The starting design is a nanobody aimed at 3-hydroxyacyl-[acyl-carrier-protein] dehydratase from a Syntrophomonadaceae bacterium. It lies across several of the target's strands and an adjoining loop. No binding was measured: every structure and outcome here is a computational prediction.

Target: MNKSVMEVLPQKPPFLMVDRILELVHGKKAVGIKTLGSNEPYFSGHFPGHPIMPGVLLIEAINQVGEYVLLNDPKFNGKLVFFAGCNNVRFRRPAVPGDVLLITTELVDSESRIGLGRGKIEIEGKLACEADLSFYIEGQ

Starting nanobody: QVQLVESGGGLVQPGGRLRLSCAASGFEDPIDAMQWYRQSPGTERELVAAINLNFDLLDYGDSVKGRFTISRDNAKTTVYLEMNSLKPEDTATYYCSAIVDFKKYWGRGTQVTVSS

Predicted structure:
């Protein structure tokens, strides 16, 4: 049984960008899902009359799925993961209320506290966002 | 075309010093990270040191903390491993690895022998 995102991630509502994990390959990859409601707090201001999920929050969703892969490992359980940076970010289409985000994040090196991830978000099977992530797991 | 070339290995007395280099060439994309691993006959490969070249984030294996230092050149194509206070248990083949475009590449290794 995979632990819930609420059990594993330090982020909580309203800053939790993943509803649940659909697939987990331990130490390597996870697939998460997020259904966008019309009442998400950012839609009222981004933008009035034209609700679009901010691109930076799409990156955060990719990051949270990556954090789930890391923190689900007993070696890193209970540690903070610091988002150190991102590269190669592309936004291909907007995410709007009613969309279902399929979020996939893979790790390329989980043997050290310095990690690299690559993630994407798909909406109805089409690419909406992609990014490469760098993160650092706190020591001790 | 692409390659990682380790150098600087050799025979050294206990308590001695060595500096390893790993030169990367032939990569079309920037190198995201580089690592040093080591392996002795009959043991599993272990991480010695790692550097994220985009943000200069460092990590070390527990057995080498405080004795080894990883660093890089300004061009981010060569990494170094400064090894101090060497012990016989540091004897191993040392391998360089690099992550480029989400793929991991390996060098052929350089031998370090710490013996009286």

Residues are numbered sequentially along each chain, not by an antibody scheme. The nanobody's CDR2 covers the target's Ile114 and Ser134, with Asp59 forming a salt bridge to Arg113. CDR3 sets Ile99 and Phe102 against the target's Val108, while Asp101 pairs with Arg118. From the framework, Tyr37 and Leu47 reach the target's loop at Glu111 and Ser112.

Each trial makes substitutions in the parent sequence, meaning the best design so far. Substituted residues always belong to the nanobody, and the partners named for them belong to the target.

## Trial 1: A50V/F102Y

Ala50 only grazes Ser112 and Ile114, while Phe102 nestles among Glu106, Leu107, Val108, Gly117 and Arg118. With valine and tyrosine in their places, computed binding goes down. The variant has no reliable placement on the target, so neither substitution can be singled out.

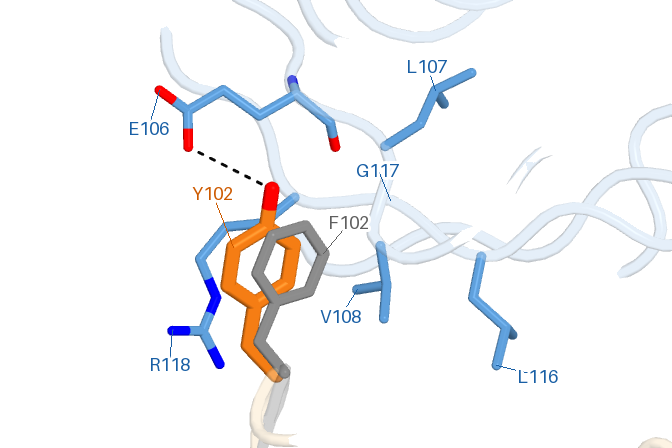
F102Y beside Glu106, Val108 and Arg118, with the old side chain gray, the new one orange and target residues blue. In every panel, a dashed line is a polar contact in that particular model; only those that persist from model to model count as bonds in the text.

## Trial 2: D32S/F55L/F102T

Asp32 brushes Leu116, Phe55 rests on Gly85 and Ser134, and Phe102 sits beside Val108. Computed binding falls, and the binding mode becomes uncertain. Losing two aromatic rings may cost buried surface, but no contacts are available to confirm it.

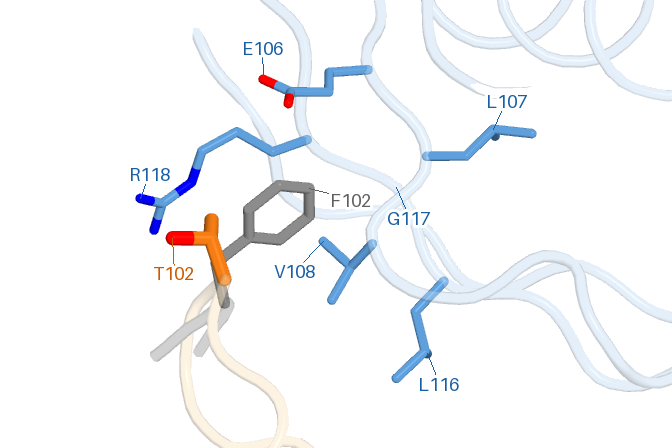
F102T with the target's Val108, Gly117 and Arg118.

## Trial 3: I99M

Ile99 lies against the hydrophobic pair Val108 and Leu116. Methionine sends computed binding sharply down and leaves no trustworthy complex. A longer, more flexible chain may fit this patch less well than a compact, branched one.

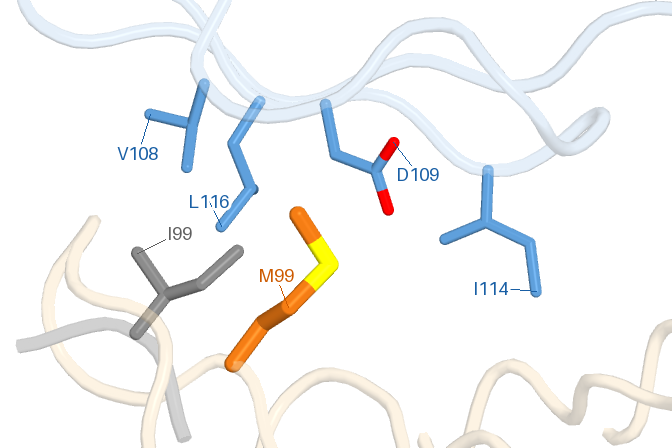
I99M near the target's Val108 and Leu116.

## Trial 4: A50R

This time Ala50, with its faint touch on Ser112 and Ile114, becomes arginine. Computed binding goes up by a large margin. Arg50 forms a salt bridge with Asp109, leans on Ser112 and Ile114, and hydrogen bonds to the Ile114 backbone. It probably fills space that alanine left empty while bringing a positive charge to an acidic loop. A50R joins the parent sequence.

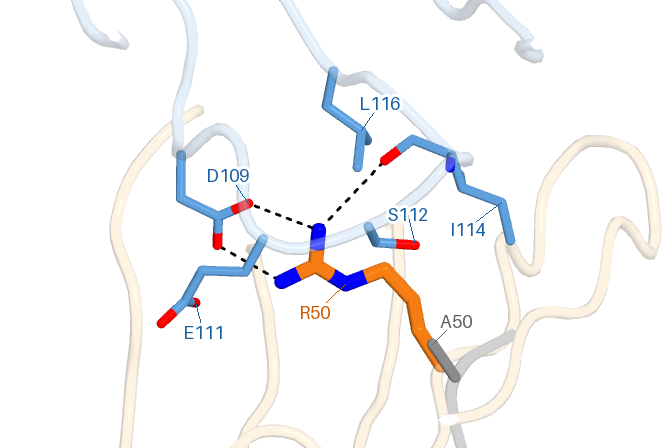
A50R with the target's Asp109, Ser112 and Ile114.

## Trial 5: F102W

Tryptophan replaces the Phe102 ring that spans Glu106 to Val108, Gly117 and Arg118. The result is a drop in computed binding. Trp102 touches the same residues, so the contacts do not explain the loss, though the larger ring may fit less comfortably.

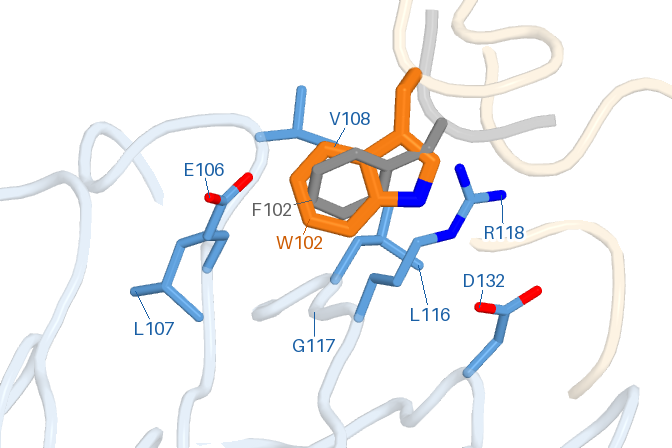
F102W among the target's Glu106, Val108, Gly117 and Arg118.

## Trial 6: A33P/D59E/F102L

Ala33 touches Leu116, Asp59 hydrogen bonds to Ser112 and pairs with Arg113, and Phe102 occupies its usual patch. Computed binding goes down steeply, with no dependable pose to inspect. Proline could strain CDR1, glutamate could overreach, or leucine could cover too little surface.

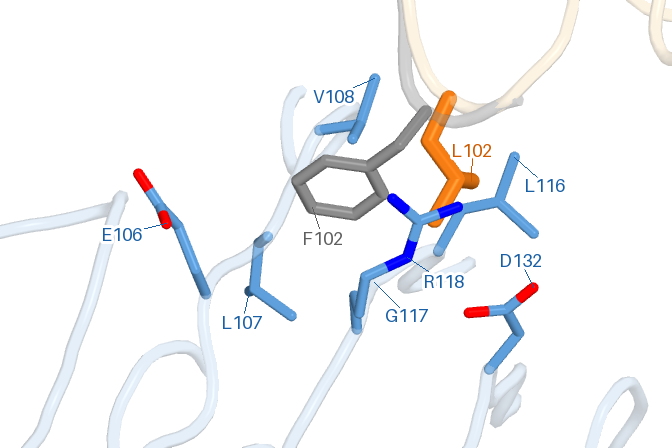
F102L beside the target's Leu107, Val108 and Arg118.

## Trial 7: F55Y/L57I/D101G

In the parent sequence, Phe55 covers Ala84, Gly85 and Ser134, Leu57 meets Ile114, and Asp101 bridges to Arg118. A large fall in computed binding follows, and the placement is unresolved. Glycine gives up the salt bridge and may loosen CDR3, although its effect cannot be separated from the others.

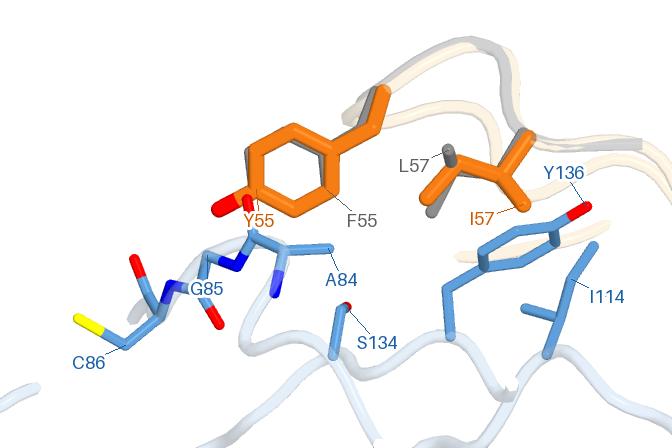
F55Y/L57I laid onto the earlier design's pose, near the target's Ala84, Ile114 and Tyr136.

## Trial 8: F55I/D59G/I99L

These substitutions alter Phe55 over Ala84 and Gly85, Asp59 at Ser112 and Arg113, and Ile99 against Val108. Together they bring computed binding far down, and no convincing arrangement emerges. Losing the Asp59 side chain and its polar bonds is one plausible cause.

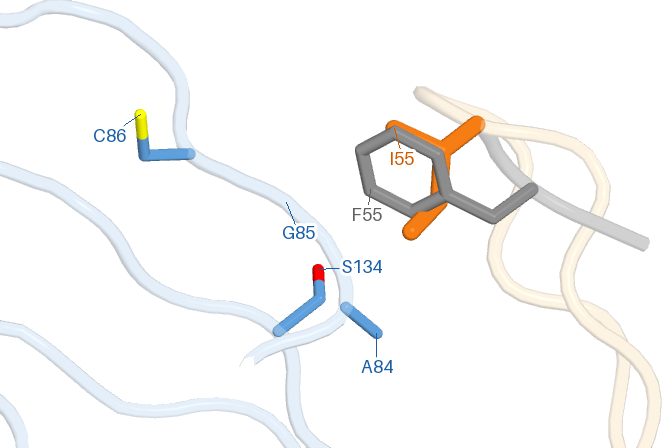
F55I with the target's Ala84, Gly85 and Ser134.

## Trial 9: N52L/L58E

Asn52 hydrogen bonds to Ser134, while Leu58 only skims Arg113, Ile114 and Tyr136. Computed binding goes up. Leu52 trades the hydrogen bond for contact with Ile114 and Leu116, and Glu58 remains at the margin. A nonpolar side chain probably suits those greasy neighbors, though the two substitutions are not tested separately. Both are carried forward.

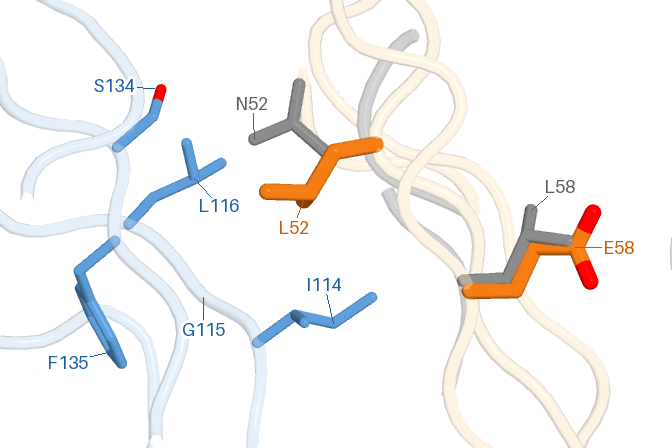
N52L/L58E with the target's Ile114, Leu116 and Ser134.

## Trial 10: F55Y/D101Y/F102N

The residues replaced are Phe55 at Ala84, Gly85 and Ser134, Asp101 paired with Arg118, and Phe102 beside Val108. Here computed binding declines. Tyr55 loses Ser134, and Tyr101 touches Asn88 in place of the salt bridge. Asn102 hydrogen bonds to Asp132 and the Gly117 backbone but lets go of Glu106, Leu107 and Arg118. The new polar bonds apparently do not repay what is lost.

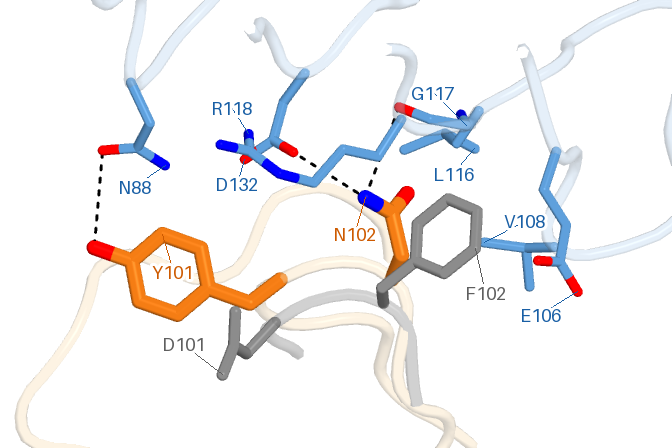
D101Y/F102N near the target's Asn88, Gly117, Arg118 and Asp132.

## Trial 11: R50V/L57W

Arg50 holds Asp109, Ser112 and Ile114, and Leu57 lies against Ile114 and Tyr136. Computed binding drops heavily, and the nanobody finds no clear position. Valine cannot make the salt bridge, which is a likely cause, and bulky tryptophan may add crowding.

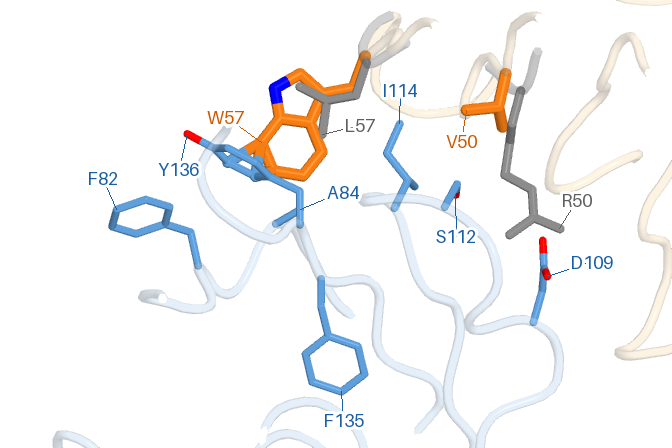
R50V/L57W with the target's Asp109, Ile114 and Tyr136.

## Trial 12: R50A/L52N/F102L

Arg50, paired with Asp109, and Leu52, against Ile114 and Leu116, revert to their starting residues, while leucine replaces Phe102 beside Val108. Computed binding goes down a long way. Asn52 regains its bond to Ser134 and the nanobody's Gln35 finds Asp109, but the salt bridge is gone and Leu102 misses Glu106 and Leu107. Given trial 4, losing arginine probably accounts for much of the fall.

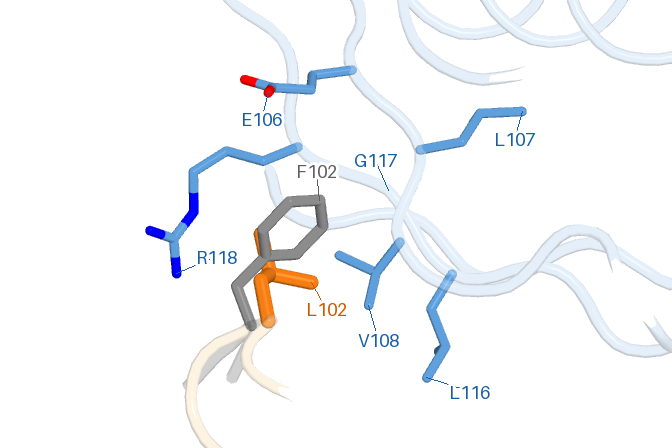
F102L with the target's Glu106, Leu107, Val108 and Arg118.

## Trial 13: F55V/L57I/V100S

Phe55 covers Ala84, Gly85 and Ser134, Leu57 touches Ile114 and Tyr136, and Val100 has no lasting partner. Computed binding rises. Val55 merely brushes Ala84, Ile57 keeps both neighbors, and Ser100 still makes no consistent contact. Nearby, the backbone of the nanobody's Glu58 gains a hydrogen bond to Arg113, and Arg50 shifts its hydrogen bond from Ile114 to Ser112. CDR2 may be settling into a better fit, but the contacts offer no clear explanation. All three substitutions enter the parent sequence.

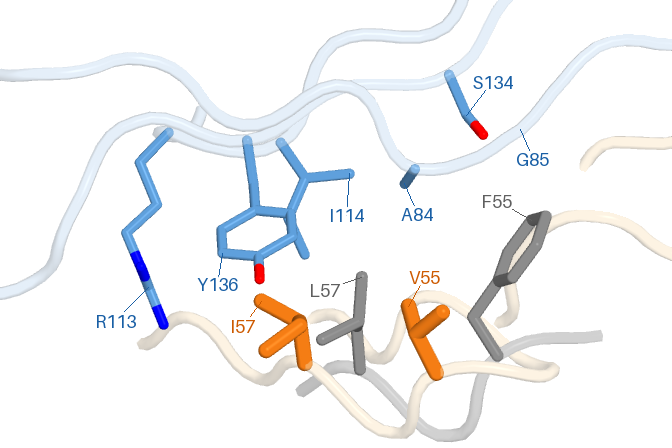
F55V/L57I near the target's Ala84, Ile114 and Tyr136.

## Trial 14: L52I/K104H

Leu52 now rests on Ile114 and Ser134, and Lys104 forms salt bridges with Asp109 and Glu111. The pair of substitutions lowers computed binding. Ile52 touches Ile114, Gly115 and Leu116, while His104 keeps just a hydrogen bond to Asp109. Histidine is mostly uncharged at neutral pH, so weaker attraction to the acidic loop is a reasonable suspect.

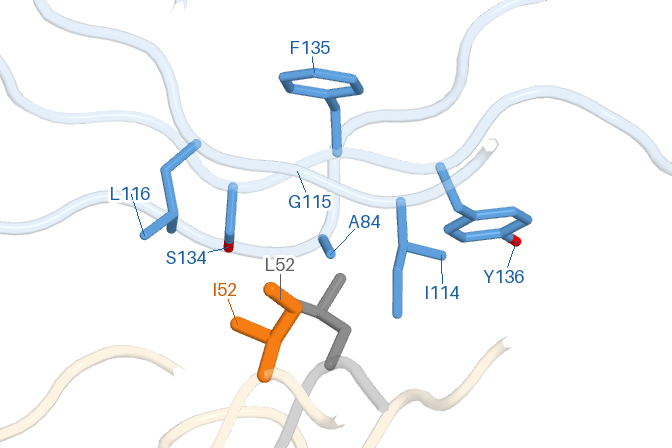
L52I among the target's Ile114, Gly115, Leu116 and Ser134.

## Trial 15: I57R/F102Y

Ile57 sits against Ile114 and Tyr136, and Phe102 against the patch around Val108. Down goes computed binding, by a wide margin. Arg57 hydrogen bonds to Tyr136 but leaves Ile114. Tyr102 keeps the ring's contacts and adds hydrogen bonds to the backbone of Glu106 and Leu107. Lost hydrophobic contact or the cost of burying a hydroxyl could outweigh these additions.

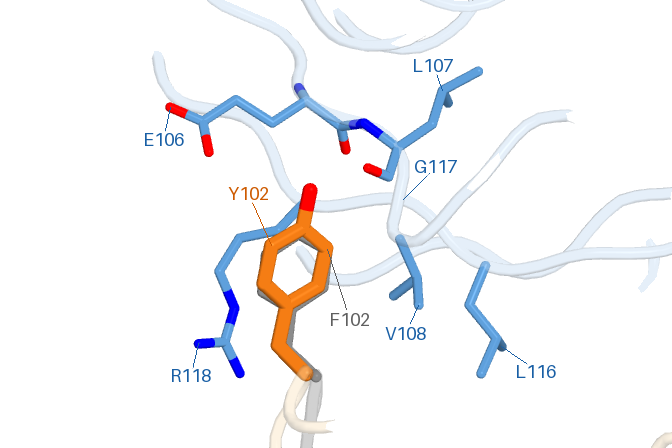
F102Y with the target's Glu106, Leu107 and Val108.

## Trial 16: R50Q

Glutamine replaces Arg50, which pairs with Asp109, hydrogen bonds to Ser112 and touches Ile114. Computed binding goes down sharply. Gln50 retains only Ile114, and the nanobody's Lys104 also loses its salt bridge to Glu111. Polarity alone seems insufficient here without arginine's reach and charge.

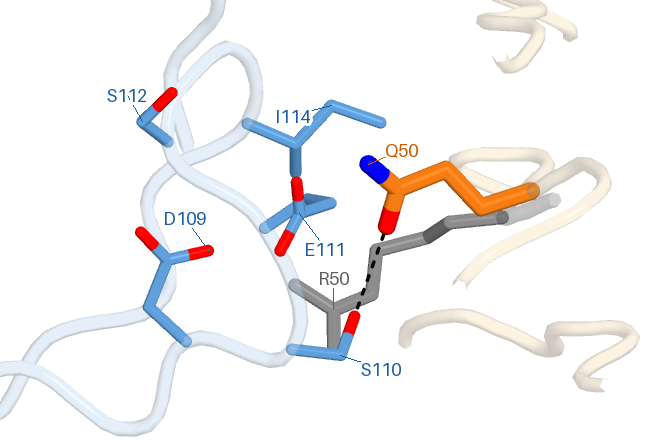
R50Q beside the target's Asp109, Ser112 and Ile114.

## Trial 17: I99V

Ile99, against Val108 and Leu116, is shortened to valine. Computed binding is essentially unchanged. Val99 keeps both contacts, suggesting that a compact, branched side chain is enough. The parent sequence retains isoleucine.

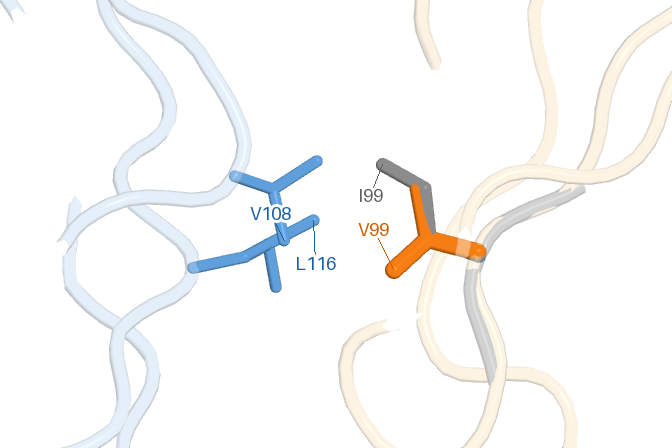
I99V with the target's Val108 and Leu116.

## The final design

The best design comes from trial 13 and carries A50R/N52L/F55V/L57I/L58E/V100S. Its computed binding is far above that of the start, and its interface is predicted with confidence.

Final nanobody: QVQLVESGGGLVQPGGRLRLSCAASGFEDPIDAMQWYRQSPGTERELVARILLNVDIEDYGDSVKGRFTISRDNAKTTVYLEMNSLKPEDTATYYCSAISDFKKYWGRGTQVTVSS

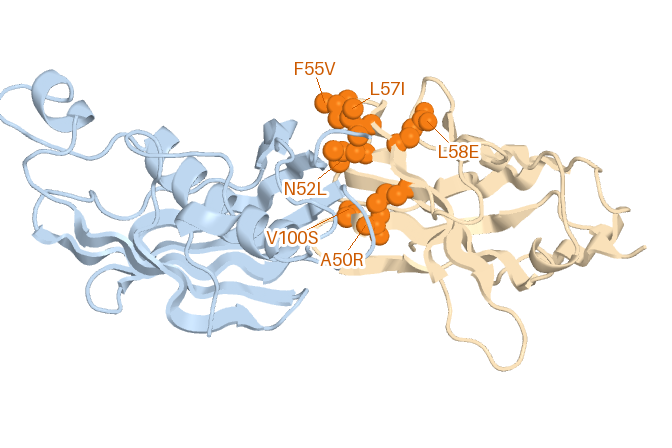
The final complex, with the target pale blue, the nanobody pale orange and side chains that differ from the start as orange spheres.

## What this target wants

The predictions favor positive charge facing the target's Asp109 and Glu111. Arginine at nanobody position 50 has the strongest support, from single substitutions both into and away from it. Lys104 serves the same loop, while Asp59 and Asp101 meet the target's Arg113 and Arg118. These three are changed only in combinations, all of which lower computed binding.

On the target's strands, the predictions favor modest hydrophobic side chains: leucine at nanobody position 52 and isoleucine or leucine at 57 around Ile114, and isoleucine or valine at 99 against Val108 and Leu116. Position 55 can do without a ring. Position 102 does best with phenylalanine, although tryptophan is the only alternative tested alone.

The changes to avoid, by these predictions, are removing the charge at 50, placing methionine at 99 and enlarging the ring at 102. Extra hydrogen bonds are no guarantee of better computed binding, especially when hydrophobic contacts or salt bridges are lost alongside them.